Researcher: The target is a PadR family DNA-binding transcriptional regulator from Nonomuraea fuscirosea, or possibly one domain of it.

Target sequence: MARGNQELSRCADVALLVLISLAEGQKHGYRMIGDIEEFSGTSLEPGTLYGKLMRLAEDGLIEAVQSVERHRPYRITEAGRDALREQLDLLRRIERAGVDRVALKPA

Starting minibinder, 76 residues: MTLEEILEKIKTSDLENSMYYVGMLDYFADEQGVSDEKLLDVLAGLTPEQREYYLANRDKFENAGSDEVKEYLENA

Predicted starting complex, target first:
């Protein structure tokens, strides 16, 4: 999808995008980068992604899955799903208000 | 990402992201049909600065590549 203004597209919250990707299923960080680009058009550097993964894990919203490999997959926790639902509900209200108001005409 | 995009990112990124792109190349190598010869060629082409950064920092971060990548760079 074409983007009209990079300032607006830069408001996409990386934490939200990560939670959306992991809500689809557990995966490695390198696969999250591709998934996020595909559904959102956002290109993430790996350092940015892995920094965000660390913070989300500290907050208990995701967790690393036990693995013998250095490339551990991550999964979303129930707390993470709850946080995602709350943010999606907020965005839906914001989107609705925006759609309604952009249609208004000056009196 | 394609193999060509990963290779370009290794060349053009800062040291930390280049380290992660090496890890990405290693992670996707079999899936993308990257031969062992090609992987070793890429590792041999890292700058001395990239090699030193990788070896100093890979153990501090997850997902920076397999132990085989580490061993190759230590012995090259």
């Amino acid at each position: 999808m074409a983007r009209g203004n990079q300032e607006l597209s830069r408001c996409a919250d990386v934490a939200l995008l990560v939670l959306i990707s992991l809500a689809e299923g557990q995966k490695h960080g390198y696969r999250m980068i591709g998934d996020i680009e595909e559904f959102s058009g956002t290109s993430l550097e790996p350092g940015t992604l892995y920094g965000k993964l660390m913070r989300l894990a500290e907050d208990g919203l995701i967790e690393a899955v036990q693995s013998v490999e250095r490339h551990r997959p991550y999964r979303i926790t129930e707390a993470g799903r709850d946080a995602l639902r709350e943010q999606l509900d907020l965005l839906r209200r914001i989107e609705r208000a925006g759609v309604d108001r952009v249609a208004l005409k000056p009196a | 990402m394609t193999l060509e995009e990963i290779l370009e990112k290794i060349k053009t990124s800062d040291l930390e992201n280049s380290m992660y792109y090496v890890g990405m190349l290693d992670y996707f190598a079999d899936e993308q049909g990257v031969s062992d010869e090609k992987l070793l060629d890429v590792l041999a082409g890292l700058t001395p600065e990239q090699r030193e950064y990788y070896l100093a920092n890979r153990d501090k971060f997850e997902n920076a590549g397999s132990d085989e990548v580490k061993e190759y760079l230590e012995n090259a």

Where is the site?

Modeller: It spans target helix residues Y30, R31, P46, G47 and Y50, loop residues H28, E45 and R70 to R72, and strand residue Y74. All structures and binding outcomes here are computed, not measured. Each trial edits the best binder so far, the parent sequence.

Researcher: Does the D36E/A64T variant bind more tightly than the starting design?

Modeller: Yes, it is predicted to, and both edits carry forward. In a binder loop, A64 only grazes target Y30, whereas the larger threonine rests against target Y30 and Y50. Binder S66 and E68 also engage target R70. Position 36, in helix 3, has no stable contact either way, so threonine is the likelier contributor, though it is not isolated.

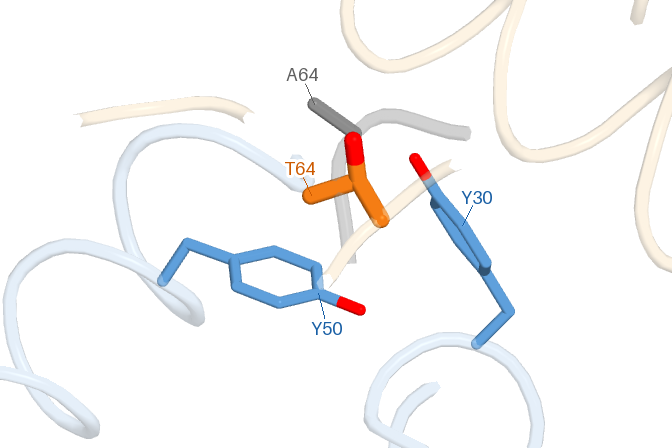
A64T beside target Y30 and Y50, with the old binder overlaid on the new pose, the old side chain gray, the new orange and target residues blue. Throughout, dashed lines are the polar contacts of just the one model drawn; the text follows the consensus of the predictions, so the two can differ.

Researcher: Is K9I likely to gain or lose affinity?

Modeller: It is predicted to lose a great deal. K9, in binder helix 1, forms a salt bridge with target E45, and with isoleucine no reliable complex emerges. A branched, uncharged side chain may suit this acidic neighbourhood poorly.

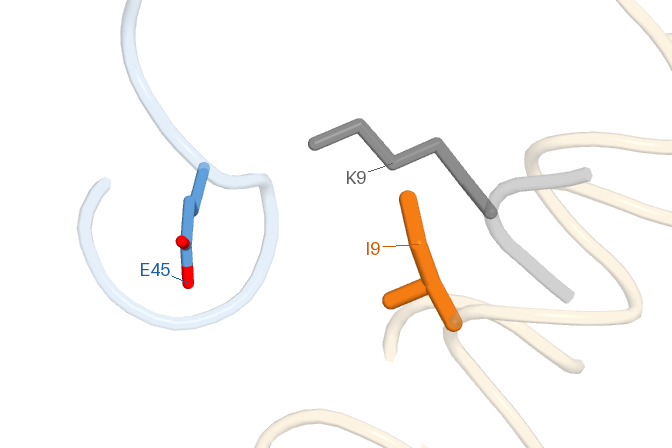
K9I beside target E45.

Researcher: Consider E16T/Y20I/Y27N/N63I. Does it raise, lower or preserve binding?

Modeller: It lowers predicted binding sharply. In the parent sequence, Y20 of helix 2 covers target P46, G47 and Y50, while binder Y27 lies against target H28, Y30, R31 and H71. Removing both rings plausibly strips away much of the packing, but the variant cannot be placed reliably, and no single edit can be blamed.

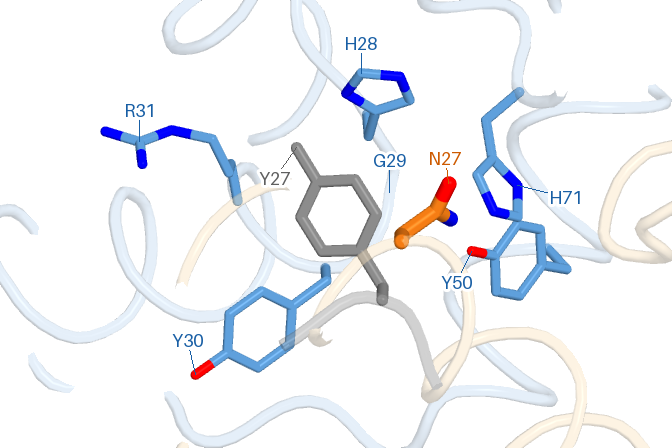
Y27N among target H28, Y30, R31 and H71.

Researcher: Can Y20I/T64L/S66H/E68D out-bind the parent sequence?

Modeller: No, it falls far short in the prediction, with no dependable arrangement. Binder Y20 loses its ring, and T64 grows beside target Y30 and Y50. The other edits replace a hydrogen-bonding serine and shorten a salt-bridging glutamate, both partners of target R70. Any of these could matter.

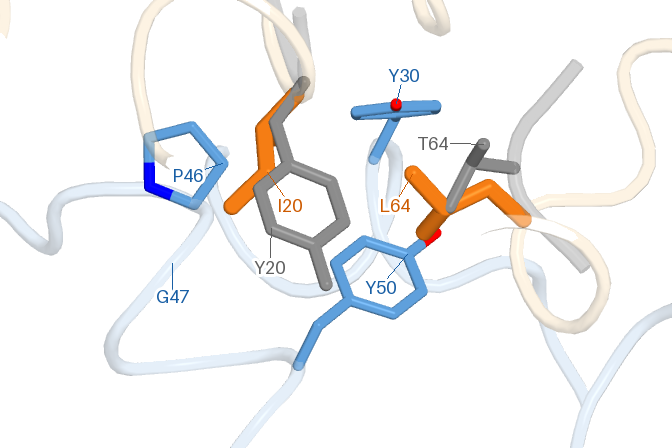
Y20I/T64L overlaid on the earlier pose, with target Y30, P46, G47 and Y50.

Researcher: Is K9N/G23L/M24V/N63W an improvement?

Modeller: No, it is a large predicted step backward, and the new contacts are uncertain. The binder loses its charge facing target E45, alters two helix 2 residues beside target Y30, and puts a bulky ring where N63 hydrogen-bonds to target Y74. Crowding is one possible cause.

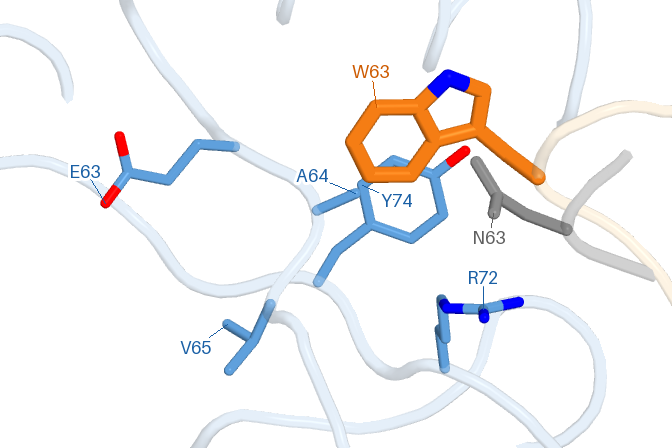
N63W overlaid on the earlier pose, near target A64, R72 and Y74.

Researcher: What does N17H/F28I/S66R/E68K do to affinity?

Modeller: It greatly reduces predicted affinity, leaving no trustworthy complex. In binder helix 2, N17 hydrogen-bonds to the backbone of target G47, and F28 leans on target Y30 and R31. Besides replacing those, the edits turn both partners of target R70 positive, which may repel it.

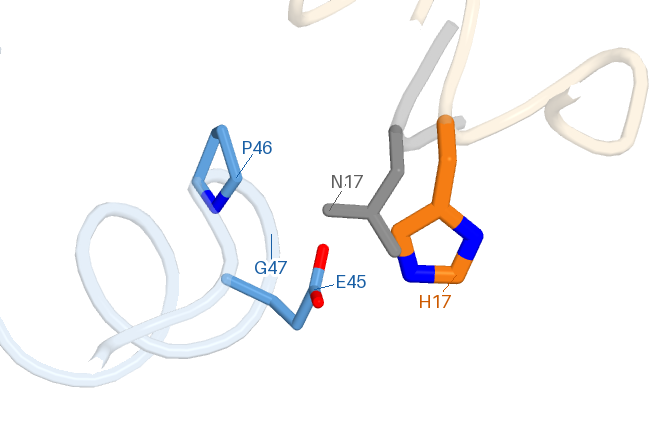
N17H beside target E45, P46 and G47.

Researcher: Does G23T bind more tightly than the parent sequence?

Modeller: No, far less tightly, as modelled. Binder G23 just brushes target Y30, and threonine makes no lasting contact. Binder K9 and Y21 lose their links to target E45, and binder Y20 loses its backbone hydrogen bond to target Y30. This suggests that a side chain here disturbs how helix 2 sits.

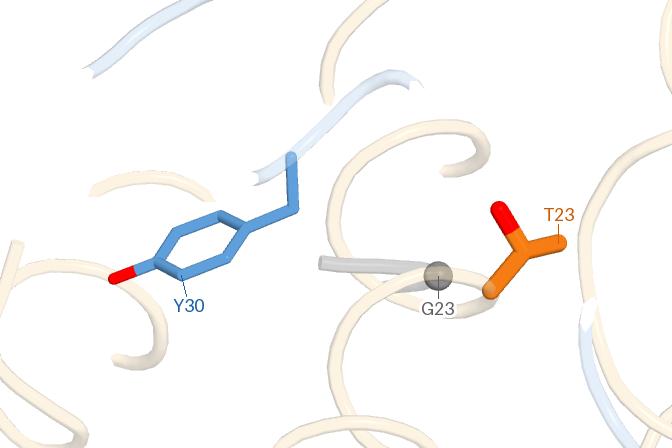
G23T beside target Y30.

Researcher: Is R58K likely to gain or lose affinity?

Modeller: It is predicted to gain, and the edit joins the parent sequence. Neither arginine nor lysine at this helix 4 position holds a target contact, and binder S66 loses its hydrogen bond to target R70. The contacts do not explain the gain.

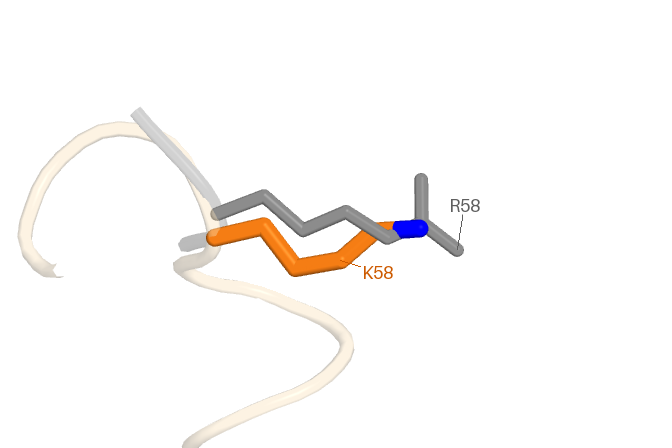
R58K, with no target residue near enough to draw.

Researcher: Consider N17H/Y20M/M24Y/D67E. Does it raise, lower or preserve binding?

Modeller: It lowers modelled binding steeply, and the binder finds no convincing position. Binder D67 only skims target R72, but the other edits reshape the helix 2 face meeting target Y30, P46, G47 and Y50. Removing one ring and adding another may spoil that fit.

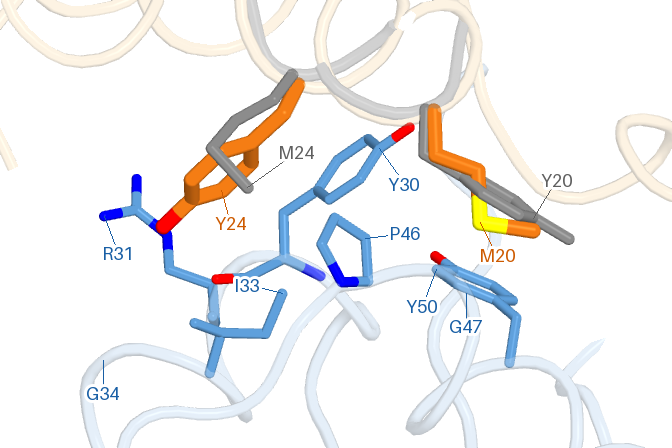
Y20M/M24Y overlaid on the earlier pose, near target Y30, P46, G47 and Y50.

Researcher: Can Y20L/F28W out-bind the parent sequence?

Modeller: No, it is predicted to fall far short, without a reliable bound structure. Leucine lacks the flat surface that binder Y20 offers target P46, G47 and Y50, while tryptophan may be too large against target Y30 and R31. The two effects cannot be separated.

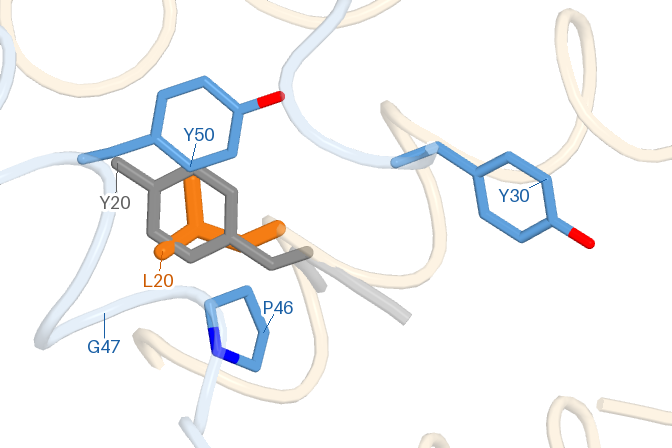
Y20L beside target Y30, P46, G47 and Y50.

Researcher: Is M24V alone an improvement?

Modeller: No, the prediction is a large step backward. Both residues sit against target Y30, so the contacts give no clear reason. Flexible methionine may fit around that ring better, and valine, branched next to the backbone, is generally less comfortable in a helix.

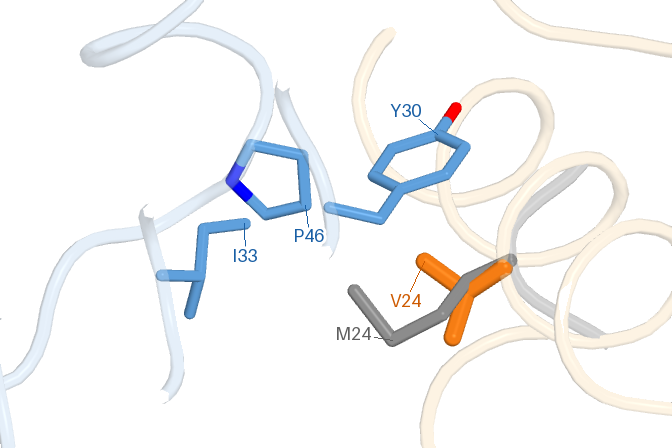
M24V beside target Y30, I33 and P46.

Researcher: What does N17E/Y20F/D41E/N63D do to affinity?

Modeller: It reduces predicted affinity. Binder F20 keeps the tyrosine's contacts, D63 adds a salt bridge to target R72, and position 41 stays out of contact. Binder E17 gains packing and hydrogen bonding but brings its negative charge close to target E45. That repulsion may outweigh the additions.

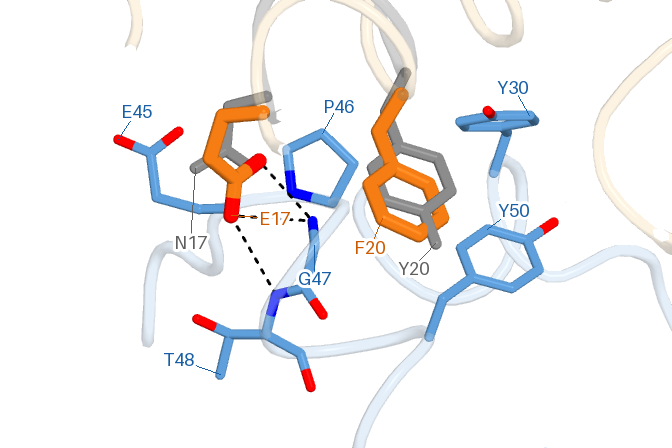
N17E/Y20F with target Y30, E45, P46, G47, T48 and Y50.

Researcher: Does E16R/Y20F/Y21I/Y27Q bind more tightly than the parent sequence?

Modeller: No, it is expected to bind far less tightly, and its placement is unresolved. Binder Y21 normally touches target P46 and hydrogen-bonds to target E45, while binder Y27 spreads across target H28, Y30, R31 and H71. Losing those rings is a plausible cause, though neither edit is isolated.

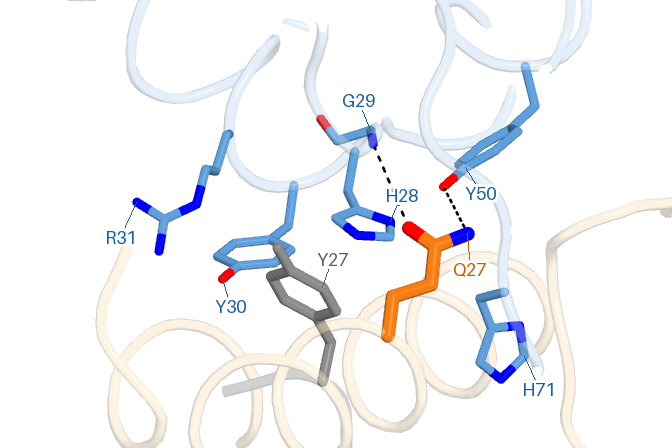
Y27Q among target H28, Y30, R31 and H71.

Researcher: Is F28Y/T64Y likely to gain or lose affinity?

Modeller: It is predicted to lose heavily. Binder Y28 keeps its packing and adds a hydrogen bond to the backbone of target Y30. Binder Y64, however, hardly meets target Y30 and gives up the threonine's contact with target Y50, suggesting that a large ring fits poorly there.

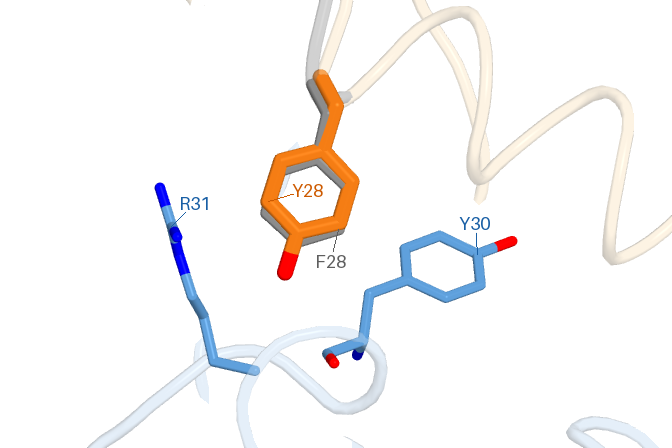
F28Y beside target Y30 and R31.

Researcher: Consider T2S/M19L/T64A/G65M. Does it raise, lower or preserve binding?

Modeller: It raises predicted binding, and all four edits carry forward. Binder A64 still lies against target Y50, and its backbone hydrogen bond moves from target H28 to target Y30. Binder M65 only grazes target H71, and positions 2 and 19 remain out of contact. Binder D26 gains a salt bridge to target R70, and binder S66 settles against that arginine. The loop may sit better, but no one edit earns the credit.

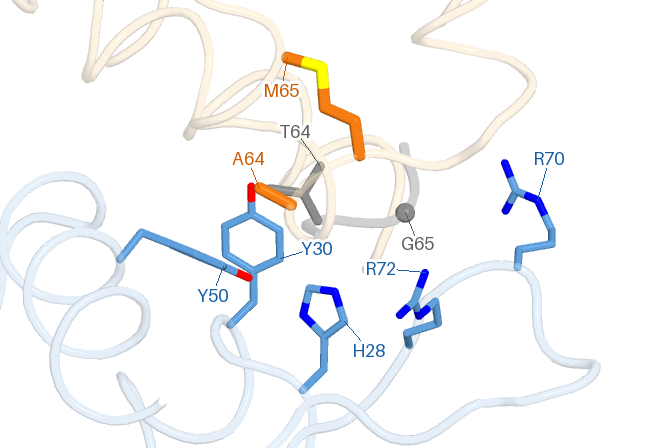
T64A/G65M with target H28, Y30, Y50, R70 and R72.

Researcher: Can N17A/G23A/M65Y/E68A out-bind the parent sequence?

Modeller: No, its computed binding falls far short, with no credible docking. The alanines remove the side chains that bond to target G47 and R70, and add a methyl group beside target Y30. Those changes, or the new loop tyrosine, could each contribute.

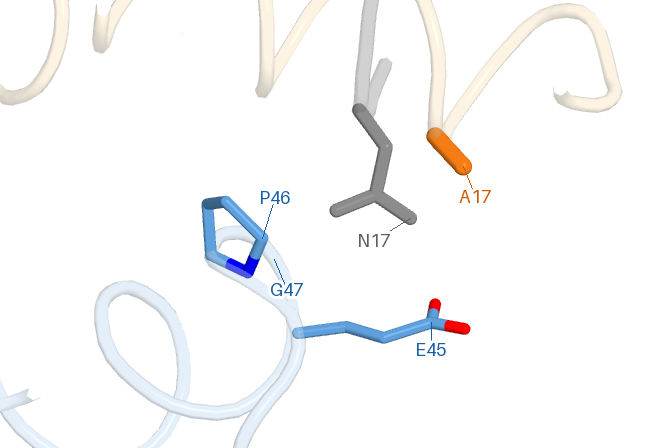
N17A beside target E45, P46 and G47.

Researcher: Is M24L/D59Q/N63V/E68Y an improvement?

Modeller: No, it is a major predicted setback. Binder L24 still meets target Y30, and Q59 loses only a faint touch on target M54. But binder V63 lacks the asparagine's hydrogen bonds to target H28 and Y74, Y68 drops the salt bridge to target R70, and binder F28 slips off target Y30. These losses may add up.

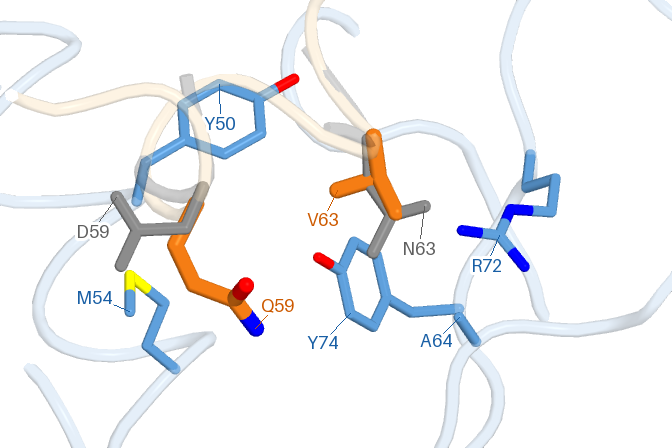
D59Q/N63V with target Y50, M54, A64, R72 and Y74.

Researcher: What does Y21F/F28Y do to affinity?

Modeller: It leaves predicted affinity about the same, so the parent sequence stays. Binder F21 still touches target P46, but its hydrogen bond to target E45 goes, as does the salt bridge from binder K9. Binder N17 now bonds to target E45, and binder Y28 to the backbone of target Y30, which may compensate.

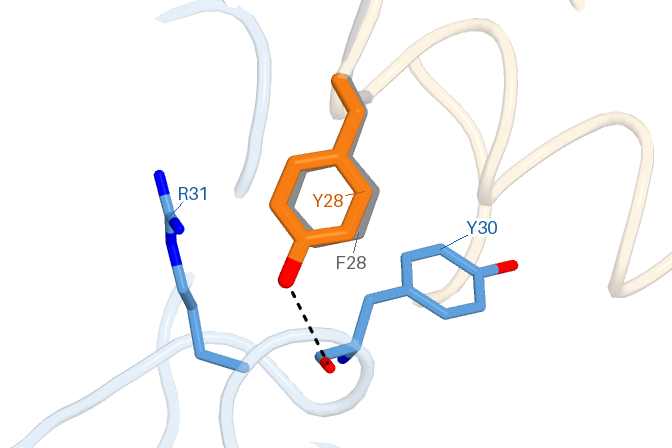
F28Y with target Y30 and R31.

Researcher: Does S13A/S18A bind more tightly than the parent sequence?

Modeller: No, about as tightly in the prediction, and it is not kept. Binder positions 13, in a loop, and 18, in helix 2, have no persistent target contact before or after, which fits a neutral result.

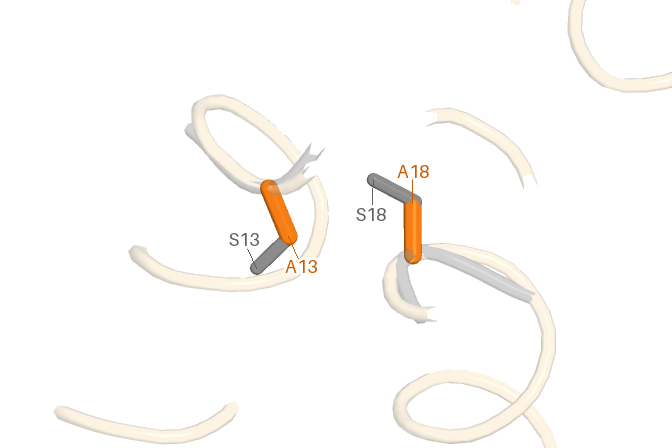
S13A/S18A, with no target residue near enough to draw.

Researcher: Which design is best overall?

Modeller: The one carrying T2S/M19L/D36E/R58K/G65M, with position 64 back at alanine. Its interface is modelled with confidence, and its predicted binding is far better than the starting design's.

Final sequence: MSLEEILEKIKTSDLENSLYYVGMLDYFADEQGVSEEKLLDVLAGLTPEQREYYLANKDKFENAMSDEVKEYLENA

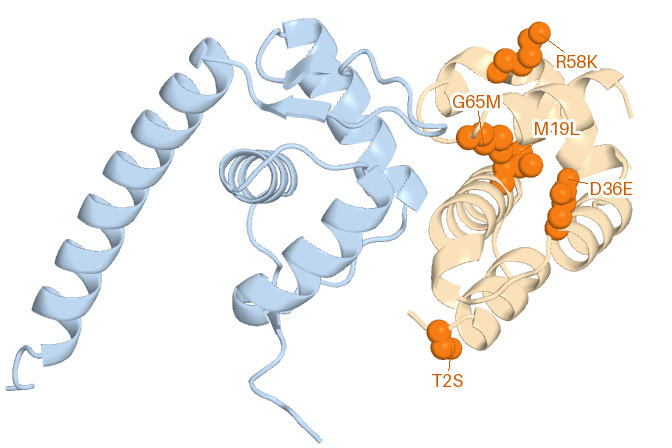
The final complex, with the target pale blue, the binder pale orange and side chains that differ from the start as orange spheres.

Researcher: What does this target want from a binder?

Modeller: The predictions favor keeping the aromatic face of binder helix 2: Y20 over target P46, G47 and Y50, Y21 against target P46, and Y27 and F28 around target Y30 and R31. The ring-preserving pair Y21F/F28Y is tolerated, whereas every trial removing one of these rings fares badly, always alongside other edits. Single edits give the clearest support for binder K9, G23 and M24: a long positive side chain near target E45, then a glycine and a flexible hydrophobic residue beside target Y30. The lysine's salt bridge itself appears replaceable.

Around that core, the favored design has neutral hydrogen-bonding asparagines at binder positions 17 and 63, facing target G47 and Y74. Acids meet the target's arginines, with binder E31 at target R31 and binder D26 and E68 at target R70. Binder position 64 does best small, as alanine or threonine.

The predictions argue against isoleucine at binder position 9, added bulk at 23 and valine at 24. More tentatively, since the evidence comes from combined edits, they disfavor large residues at 64, negative charge beside target E45 and positive charge facing target R70.